Target, a methyl-accepting transducer domain-containing protein from Clostridium: MHYIYIRILKIKFKSGGYIMEFNNEQISEMDDMSSFISTFEELVKHIKFIEEISGDINDVASKTNLLALNASIEAARAGEAGRGFSVVAEEVKKLSVSTKELVLSMNDAVKKIYSLTEEANDKIDKFKAKK

Starting binder, an 83-residue minibinder: SDLERILRLAEASPKLSNEEGQEIVAELAPAADRMDEAKSAEEVEKVKERAKAEAEKFENPDMAEWAKLMLDRLAKRFKKRFQ

Predicted structure:
């Protein structure tokens, strides 16, 4: 277990560029599969983080929409003087809608990445069974 | 890019209270009125830049950031009439 953890750390340094730490013996073939699986788990962890950010952005869109409602209320209370409030309220609402649309696109991309990840795992399992 | 703008607003908005948001809207409304009265795209830009300078006076930098991003959107909206 600790051996696999050390190898995960070496692969993480690779993400910032090529690292020439490996000797000619290189990690054994058994360790190569474990290293690949560990890298894949790290990728899934980053995908989960992106999904959390998407949720946070959706919450911001909801709060932004609430600001648009409040601005609309102030426009109604201000009468003629409320034209600027009405314009600001509409623009804030458009931003909220655009933000929610972006969140939906991000969630769709995350779902596609999870689907590809699951397909890759199935191929790995079939490869192991073919031994 | 739109993603970068939305992410900056996302970072600013969660830090604002409802009262702080209403205060920003109240400051932006006169700027929107002046942009609406503008007779050229250049005049809209001048109103925007002056309003951004006023927004920098907010003690909370998140309020200033949110206001400046919204002023960019408002100016883009009003400049379309002069295309």
């Amino acid at each position: 277990m600790h051996y696999i953890y050390i190898r995960i750390l070496k692969i993480k340094f690779k993400s910032g560029g090529y690292i020439m730490e490996f000797n000619n013996e290189q990690i054994s073939e058994m360790d190569d599969m474990s290293s690949f699986i560990s890298t894949f788990e790290e990728l899934v962890k980053h995908i989960k983080f992106i999904e959390e950010i998407s949720g946070d952005i959706n919450d911001v869109a909801s709060k932004t929409n609430l600001l648009a409602l409040n601005a609309s209320i102030e426009a109604a209370r201000a009468g003629e003087a409320g034209r600027g409030f009405s314009v600001v309220a509409e623009e804030v609402k458009k931003l909220s809608v655009s933000t929610k649309e972006l969140v939906l696109s991000m969630n769709d991309a995350v779902k596609k990445i999870y689907s590809l990840t699951e397909e890759a795992n199935d191929k790995i399992d079939k490869f192991k069974a073919k031994k | 890019s739109d993603l970068e703008r939305i992410l900056r607003l996302a970072e600013a908005s969660p830090k604002l209270s409802n009262e702080e948001g209403q205060e920003i809207v109240a400051e932006l409304a006169p700027a929107a009125d002046r942009m609406d009265e503008a007779k050229s795209a250049e005049e809209v830009e001048k109103v925007k830049e002056r309003a951004k300078a006023e927004a920098e006076k907010f003690e909370n930098p998140d309020m200033a950031e949110w206001a400046k991003l919204m002023l960019d959107r408002l100016a883009k909206r009003f400049k379309k009439r002069f295309q």

The site lies on target helices between Ile57 and Leu102, mixing nonpolar residues such as Val60, Leu67, Phe85 and Val88 with charged ones such as Lys63, Arg83 and Glu91. Every structure and outcome here comes from computational prediction, not from experiment. Each trial mutates the parent, the best binder so far.

Pro14, in binder helix 1, rests on target Val60, and Leu74, in helix 4, on target Val88 and Glu91. Does the binder attach better after p.Pro14Leu and p.Leu74Arg?

Prediction: No, far less well. The variant has no reliable pose. Burying a charge against target Val88 may be costly, but neither mutation is tested alone.

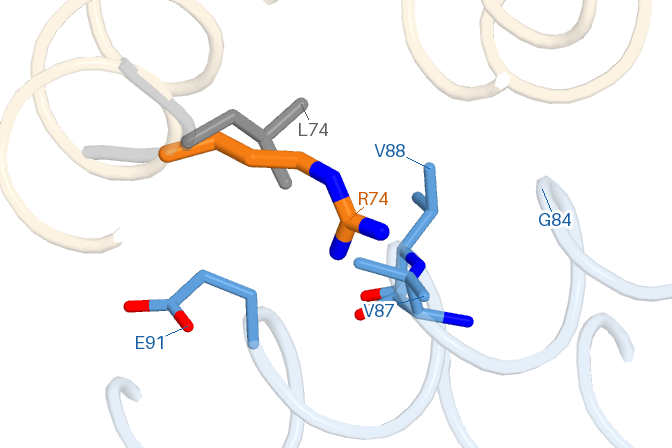
Close-up of p.Leu74Arg, overlaid on the parent's pose, near target Val87, Val88 and Glu91, with the old side chain gray, the new one orange and target residues blue. Throughout, dashed lines are the polar contacts of just the one model drawn; the text counts only contacts that most of the models share.

Ser13 grazes target Val60 and Thr64, Pro14 rests on target Val60, and the binder's loop residue Glu59 has no steady contact. Should I prioritize p.Ser13Ala with p.Pro14Gly and p.Glu59Pro?

Prediction: Yes, expected binding rises, and this becomes the parent. The backbones of binder Ala13 and Leu16 now hydrogen-bond to target Lys63. Gly14 only skims the target, and Pro59 makes no steady contact. Replacing the rigid Pro14 may let the backbone settle around the lysine, though the three mutations share the credit.

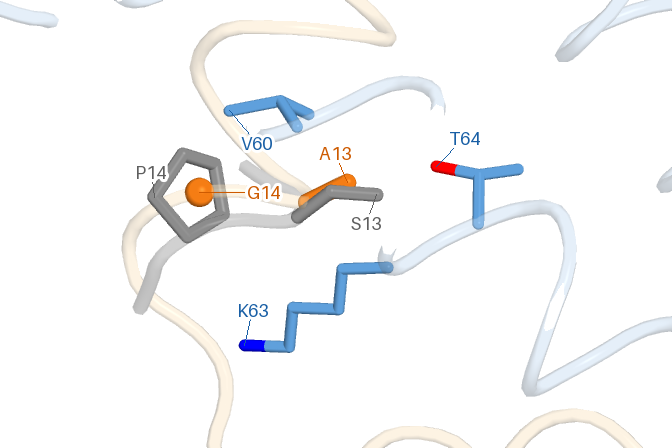
p.Ser13Ala and p.Pro14Gly beside target Val60, Lys63 and Thr64.

Ile6, in helix 1, sits against target Thr99. Is p.Ile6Val likely to harm binding?

Prediction: No, it is likely neutral, and the parent stays. The shorter valine just brushes target Leu95 and Thr99, suggesting that close packing here adds little.

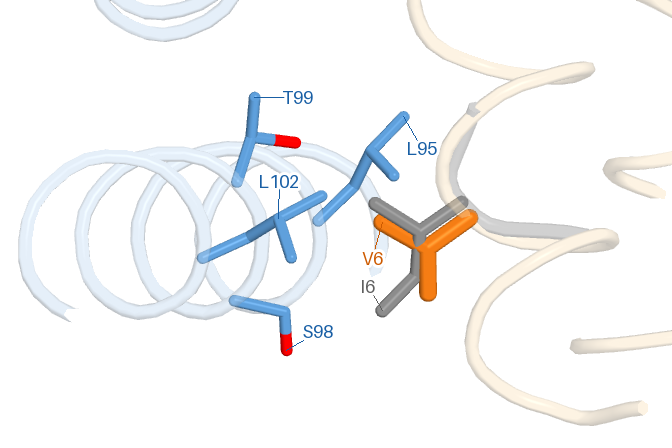
p.Ile6Val near target Leu95, Thr99 and Leu102.

Ala29, in helix 2, lies against target Gly84 and Phe85. Does p.Ala29Met improve attachment?

Prediction: No, it is far worse, with no dependable pose. Alanine against glycine lets helices approach closely, and methionine probably has no room.

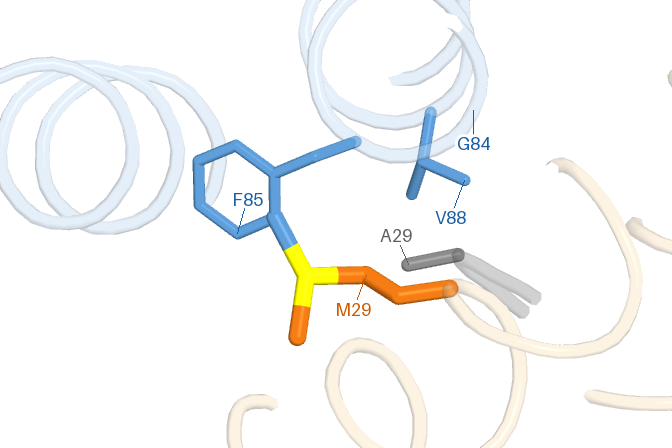
p.Ala29Met with target Gly84, Phe85 and Val88.

Arg8, in helix 1, has no lasting contact, while loop residue Leu16 bonds through its backbone to target Lys63. Should I prioritize p.Arg8Tyr with p.Leu16Gln?

Prediction: No, expected binding falls. Tyr8 also makes no steady contact, Gln16 merely grazes target Leu67, and binder positions 13 and 16 both lose their bonds to Lys63. The leucine may hold the loop in shape, although p.Arg8Tyr could contribute.

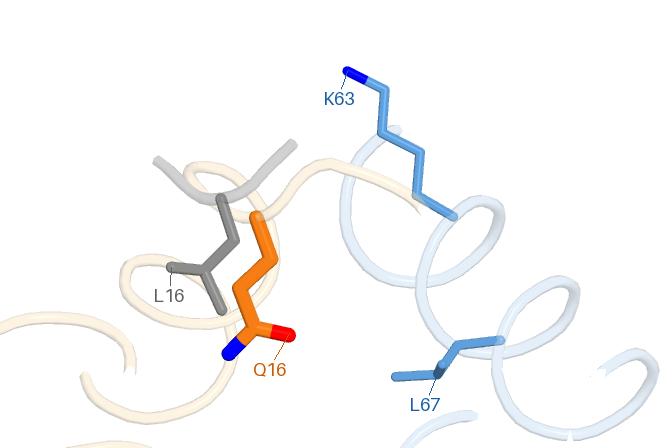
p.Leu16Gln near target Lys63 and Leu67.

Ala10, in helix 1, hardly reaches target Ile57, Val60 and Thr99. Is p.Ala10Val likely to be harmful?

Prediction: No, it is likely beneficial, and it is carried forward. Valine packs against all three, its two extra methyl groups apparently filling a mostly nonpolar gap. Binder Trp66 gains contact with target Leu67, while binder Ile6 and Leu7 loosen their hold.

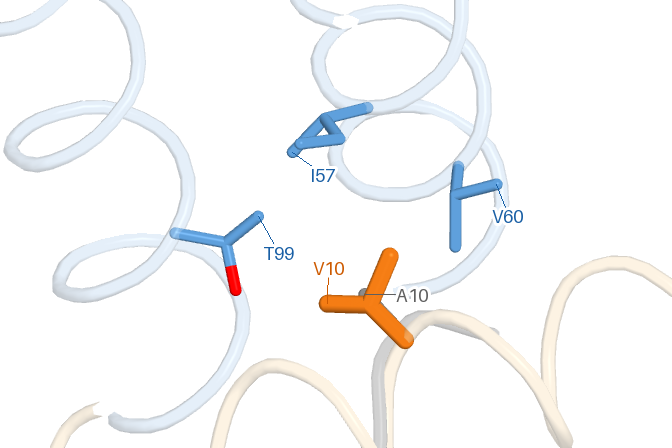
p.Ala10Val among target Ile57, Val60 and Thr99.

Gln22, in helix 2, brushes target Leu67 and Asn70, and Phe78, in helix 4, leans on target Val87. Is attachment better after p.Gln22Tyr and p.Phe78Trp?

Prediction: No, it is weaker. Tyr22 lies against target Glu74 and Phe85 instead, and Trp78 keeps the Val87 contact. Either larger ring may fit poorly, but the contacts do not explain the loss.

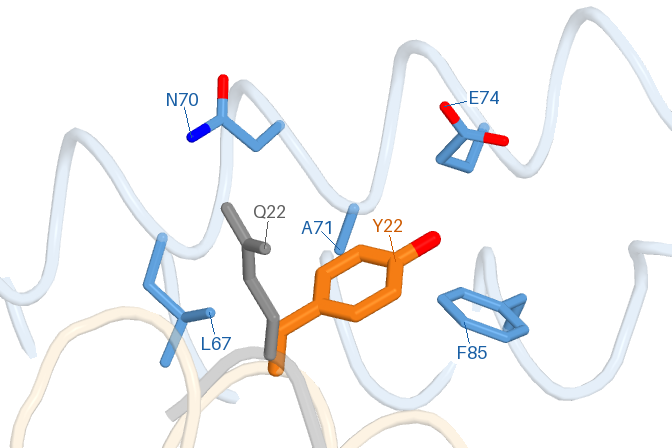
p.Gln22Tyr with target Leu67, Asn70, Glu74 and Phe85.

In helix 2, Asn18 lightly touches target Lys63, and Gln22 skims target Leu67 and Asn70. Should I prioritize p.Asn18Met with p.Gln22Met?

Prediction: Yes, expected binding rises, and both join the parent. Met18 packs against target Leu66 and Leu67, and Met22 spans target Leu67, Asn70, Ala71 and Glu74. Flexible nonpolar chains probably cover the leucines better than polar amides do, though their separate shares are unknown.

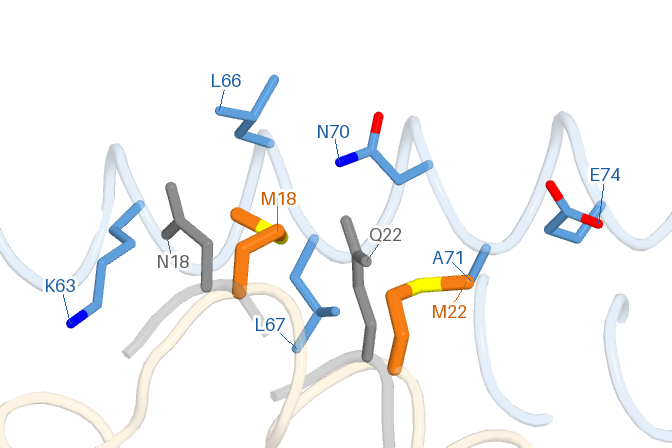
p.Asn18Met and p.Gln22Met along target Leu66, Leu67, Asn70, Ala71 and Glu74.

Leu16 bonds to target Lys63, Met22 spans target Leu67, Asn70, Ala71 and Glu74, and Leu28, in helix 2, meets target Val88. Are p.Leu16Glu, p.Met22Ile and p.Leu28Met together likely to be harmful?

Prediction: Yes, very harmful. Glu16 loses steady contact, and binder Ala13 loses its Lys63 bond too. Ile22 trades the methionine's partners for target Phe85, while Met28 still meets Val88. A disturbed loop and an uncovered Leu67 are both plausible causes.

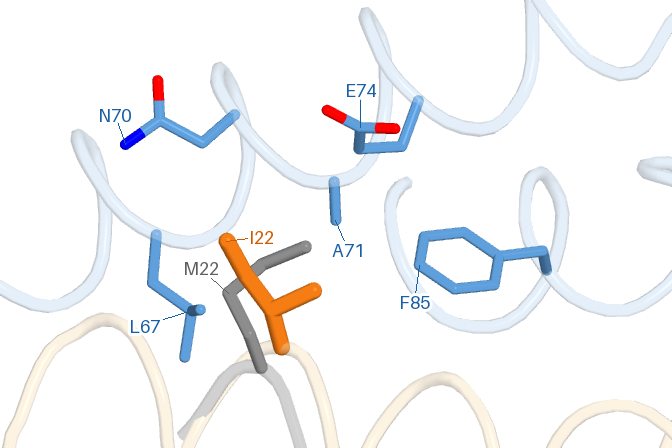
p.Met22Ile with target Leu67, Asn70, Ala71, Glu74 and Phe85.

Asp36, in helix 2, only grazes target Arg83. Does p.Asp36Ala make the binder attach better?

Prediction: No, about as before, so the parent stays. Alanine grazes the same arginine, and the negative charge seems to add little.

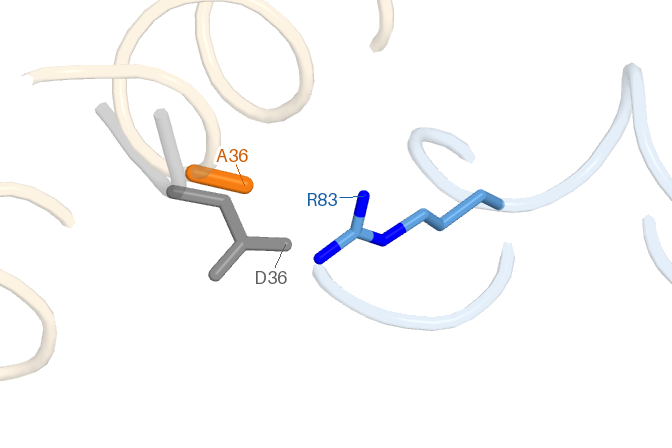
p.Asp36Ala beside target Arg83.

Ile6 skims target Thr99 and Leu102, Leu9 in the same helix rests on target Leu95, and Leu28 meets target Val88. Should I prioritize p.Ile6Gln with p.Leu9Lys and p.Leu28Trp?

Prediction: No, expected binding falls sharply. Gln6 hydrogen-bonds to target Ser98 and packs against Leu102, Lys9 stays on Leu95, and Trp28 scarcely reaches Val88. Polar groups beside leucines, or the bulky ring, may cost more than the new bond returns.

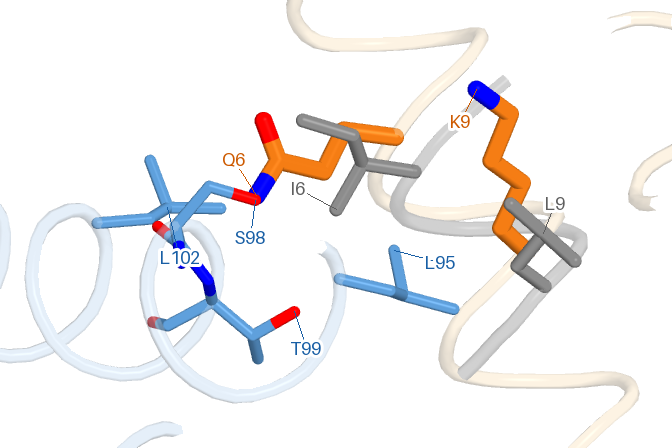
p.Ile6Gln and p.Leu9Lys near target Leu95, Ser98, Thr99 and Leu102.

Ile24, in helix 2, makes no steady target contact. Is p.Ile24Val likely to harm binding?

Prediction: No, it is likely neutral and is not kept. Valine makes no steady contact either, and contacts gained and lost elsewhere appear to balance.

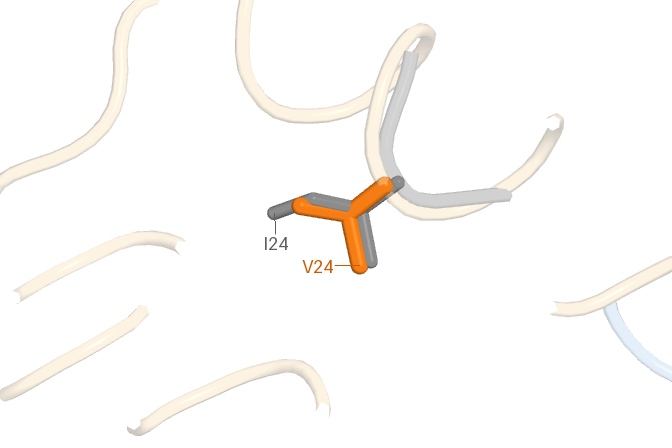
p.Ile24Val, with no target residue close enough to draw.

Asp33, in helix 2, hydrogen-bonds to the backbone of target Gly84. Is attachment better after p.Asp33Asn?

Prediction: No, it is about the same, and the parent stands. Asparagine keeps the bond, so the charge appears dispensable.

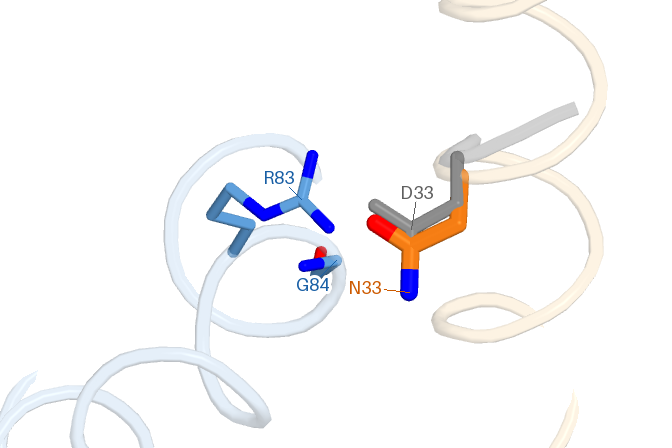
p.Asp33Asn beside target Arg83 and Gly84.

Gly21, in helix 2, makes faint contact with target Leu67. Should I prioritize p.Gly21Leu?

Prediction: Yes, expected binding rises, giving a new parent. Leucine packs against target Lys63 and Leu67, and binder Met18 now also meets Lys63, though binder Leu28 slips off target Val88. Leucine probably fills empty space, and it favors a helix more than glycine does.

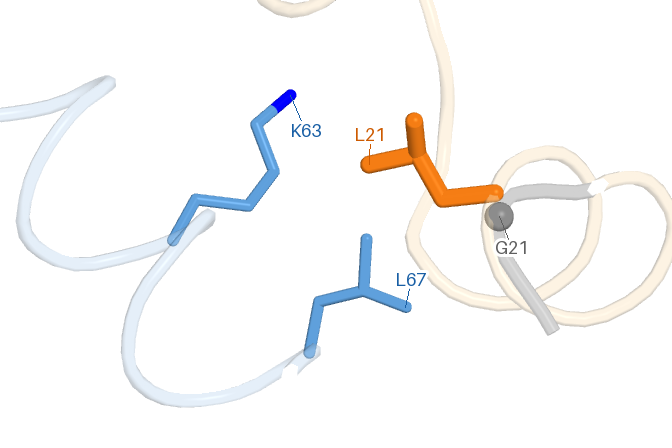
p.Gly21Leu with target Lys63 and Leu67.

Trp66, in binder helix 4, leans on target Leu67. Is p.Trp66Val likely to be harmful?

Prediction: Yes, likely harmful. Valine makes no steady contact, and binder Leu74 loses target Val88. The large ring probably provides both reach and support for its neighbors.

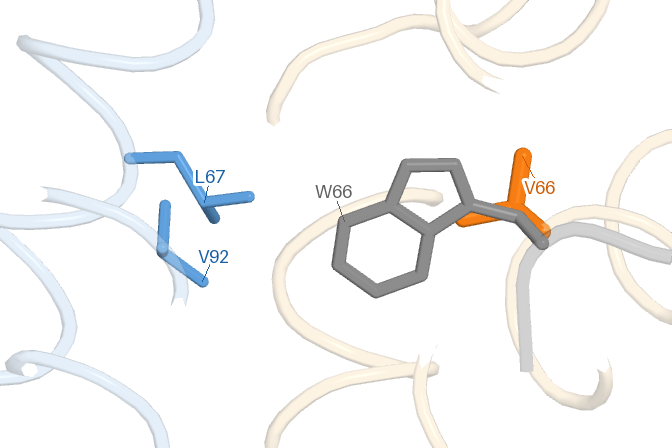
p.Trp66Val near target Leu67 and Val92.

Leu7, in helix 1, brushes target Ile57 and Leu102, Leu21 lies against target Lys63 and Leu67, and Phe78 leans on target Val87. Does the binder attach better after p.Leu7Phe, p.Leu21Phe and p.Phe78His?

Prediction: No, far less well. Phe7 has no steady contact, and His78 only grazes Val87. Phe21 keeps both partners, but binder Met18 loses Lys63. A new salt bridge from binder Asp36 to target Arg83 does not compensate. Crowding at 21 or weaker nonpolar cover at 78 could be responsible.

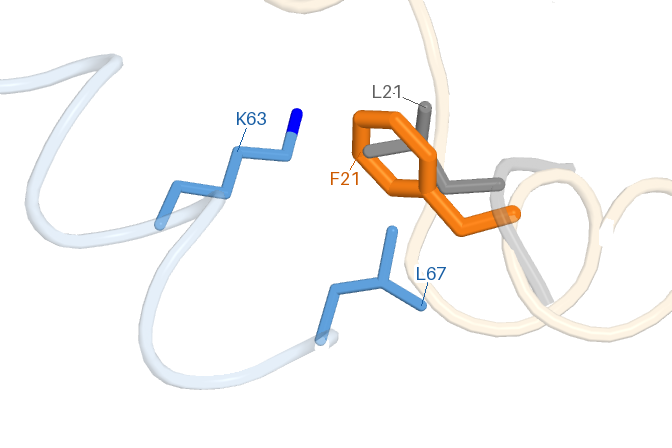
p.Leu21Phe with target Lys63 and Leu67.

The best design carries p.Ala10Val, p.Ser13Ala, p.Pro14Gly, p.Asn18Met, p.Gly21Leu, p.Gln22Met and p.Glu59Pro. It is predicted to bind far better than the start, with a confidently modelled interface.

Final binder: SDLERILRLVEAAGKLSMEELMEIVAELAPAADRMDEAKSAEEVEKVKERAKAEAEKFPNPDMAEWAKLMLDRLAKRFKKRFQ

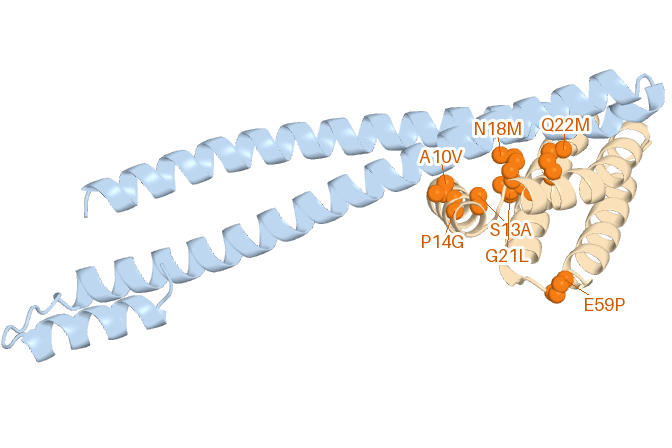
The final complex, with the target pale blue, the binder pale orange and side chains that differ from the start as orange spheres.

The predictions favor nonpolar cover around target Leu67: methionines at binder positions 18 and 22, leucine at 21 and tryptophan at 66. They also favor valine at 10 against target Ile57 and Val60, a small alanine at 29 against target Gly84 and Phe85, and a backbone that bonds to target Lys63 from Ala13 and Leu16. Throughout, the best designs keep binder Leu9 for target Leu95, Val25 and Leu74 for target Val88, Phe78 for target Val87, and Arg73 and Arg77 for the acidic patch at target Glu90 and Glu91. Conservative changes at binder 6, 24 and 33, and alanine at 36, make little predicted difference.

The clearest things to avoid are bulk at binder 29 and a small replacement for Trp66. Polar residues at 9 or 16, arginine at 74, tyrosine or isoleucine at 22, phenylalanine at 21 and replacements for Phe78 also look unfavorable, but they are tested only alongside other mutations.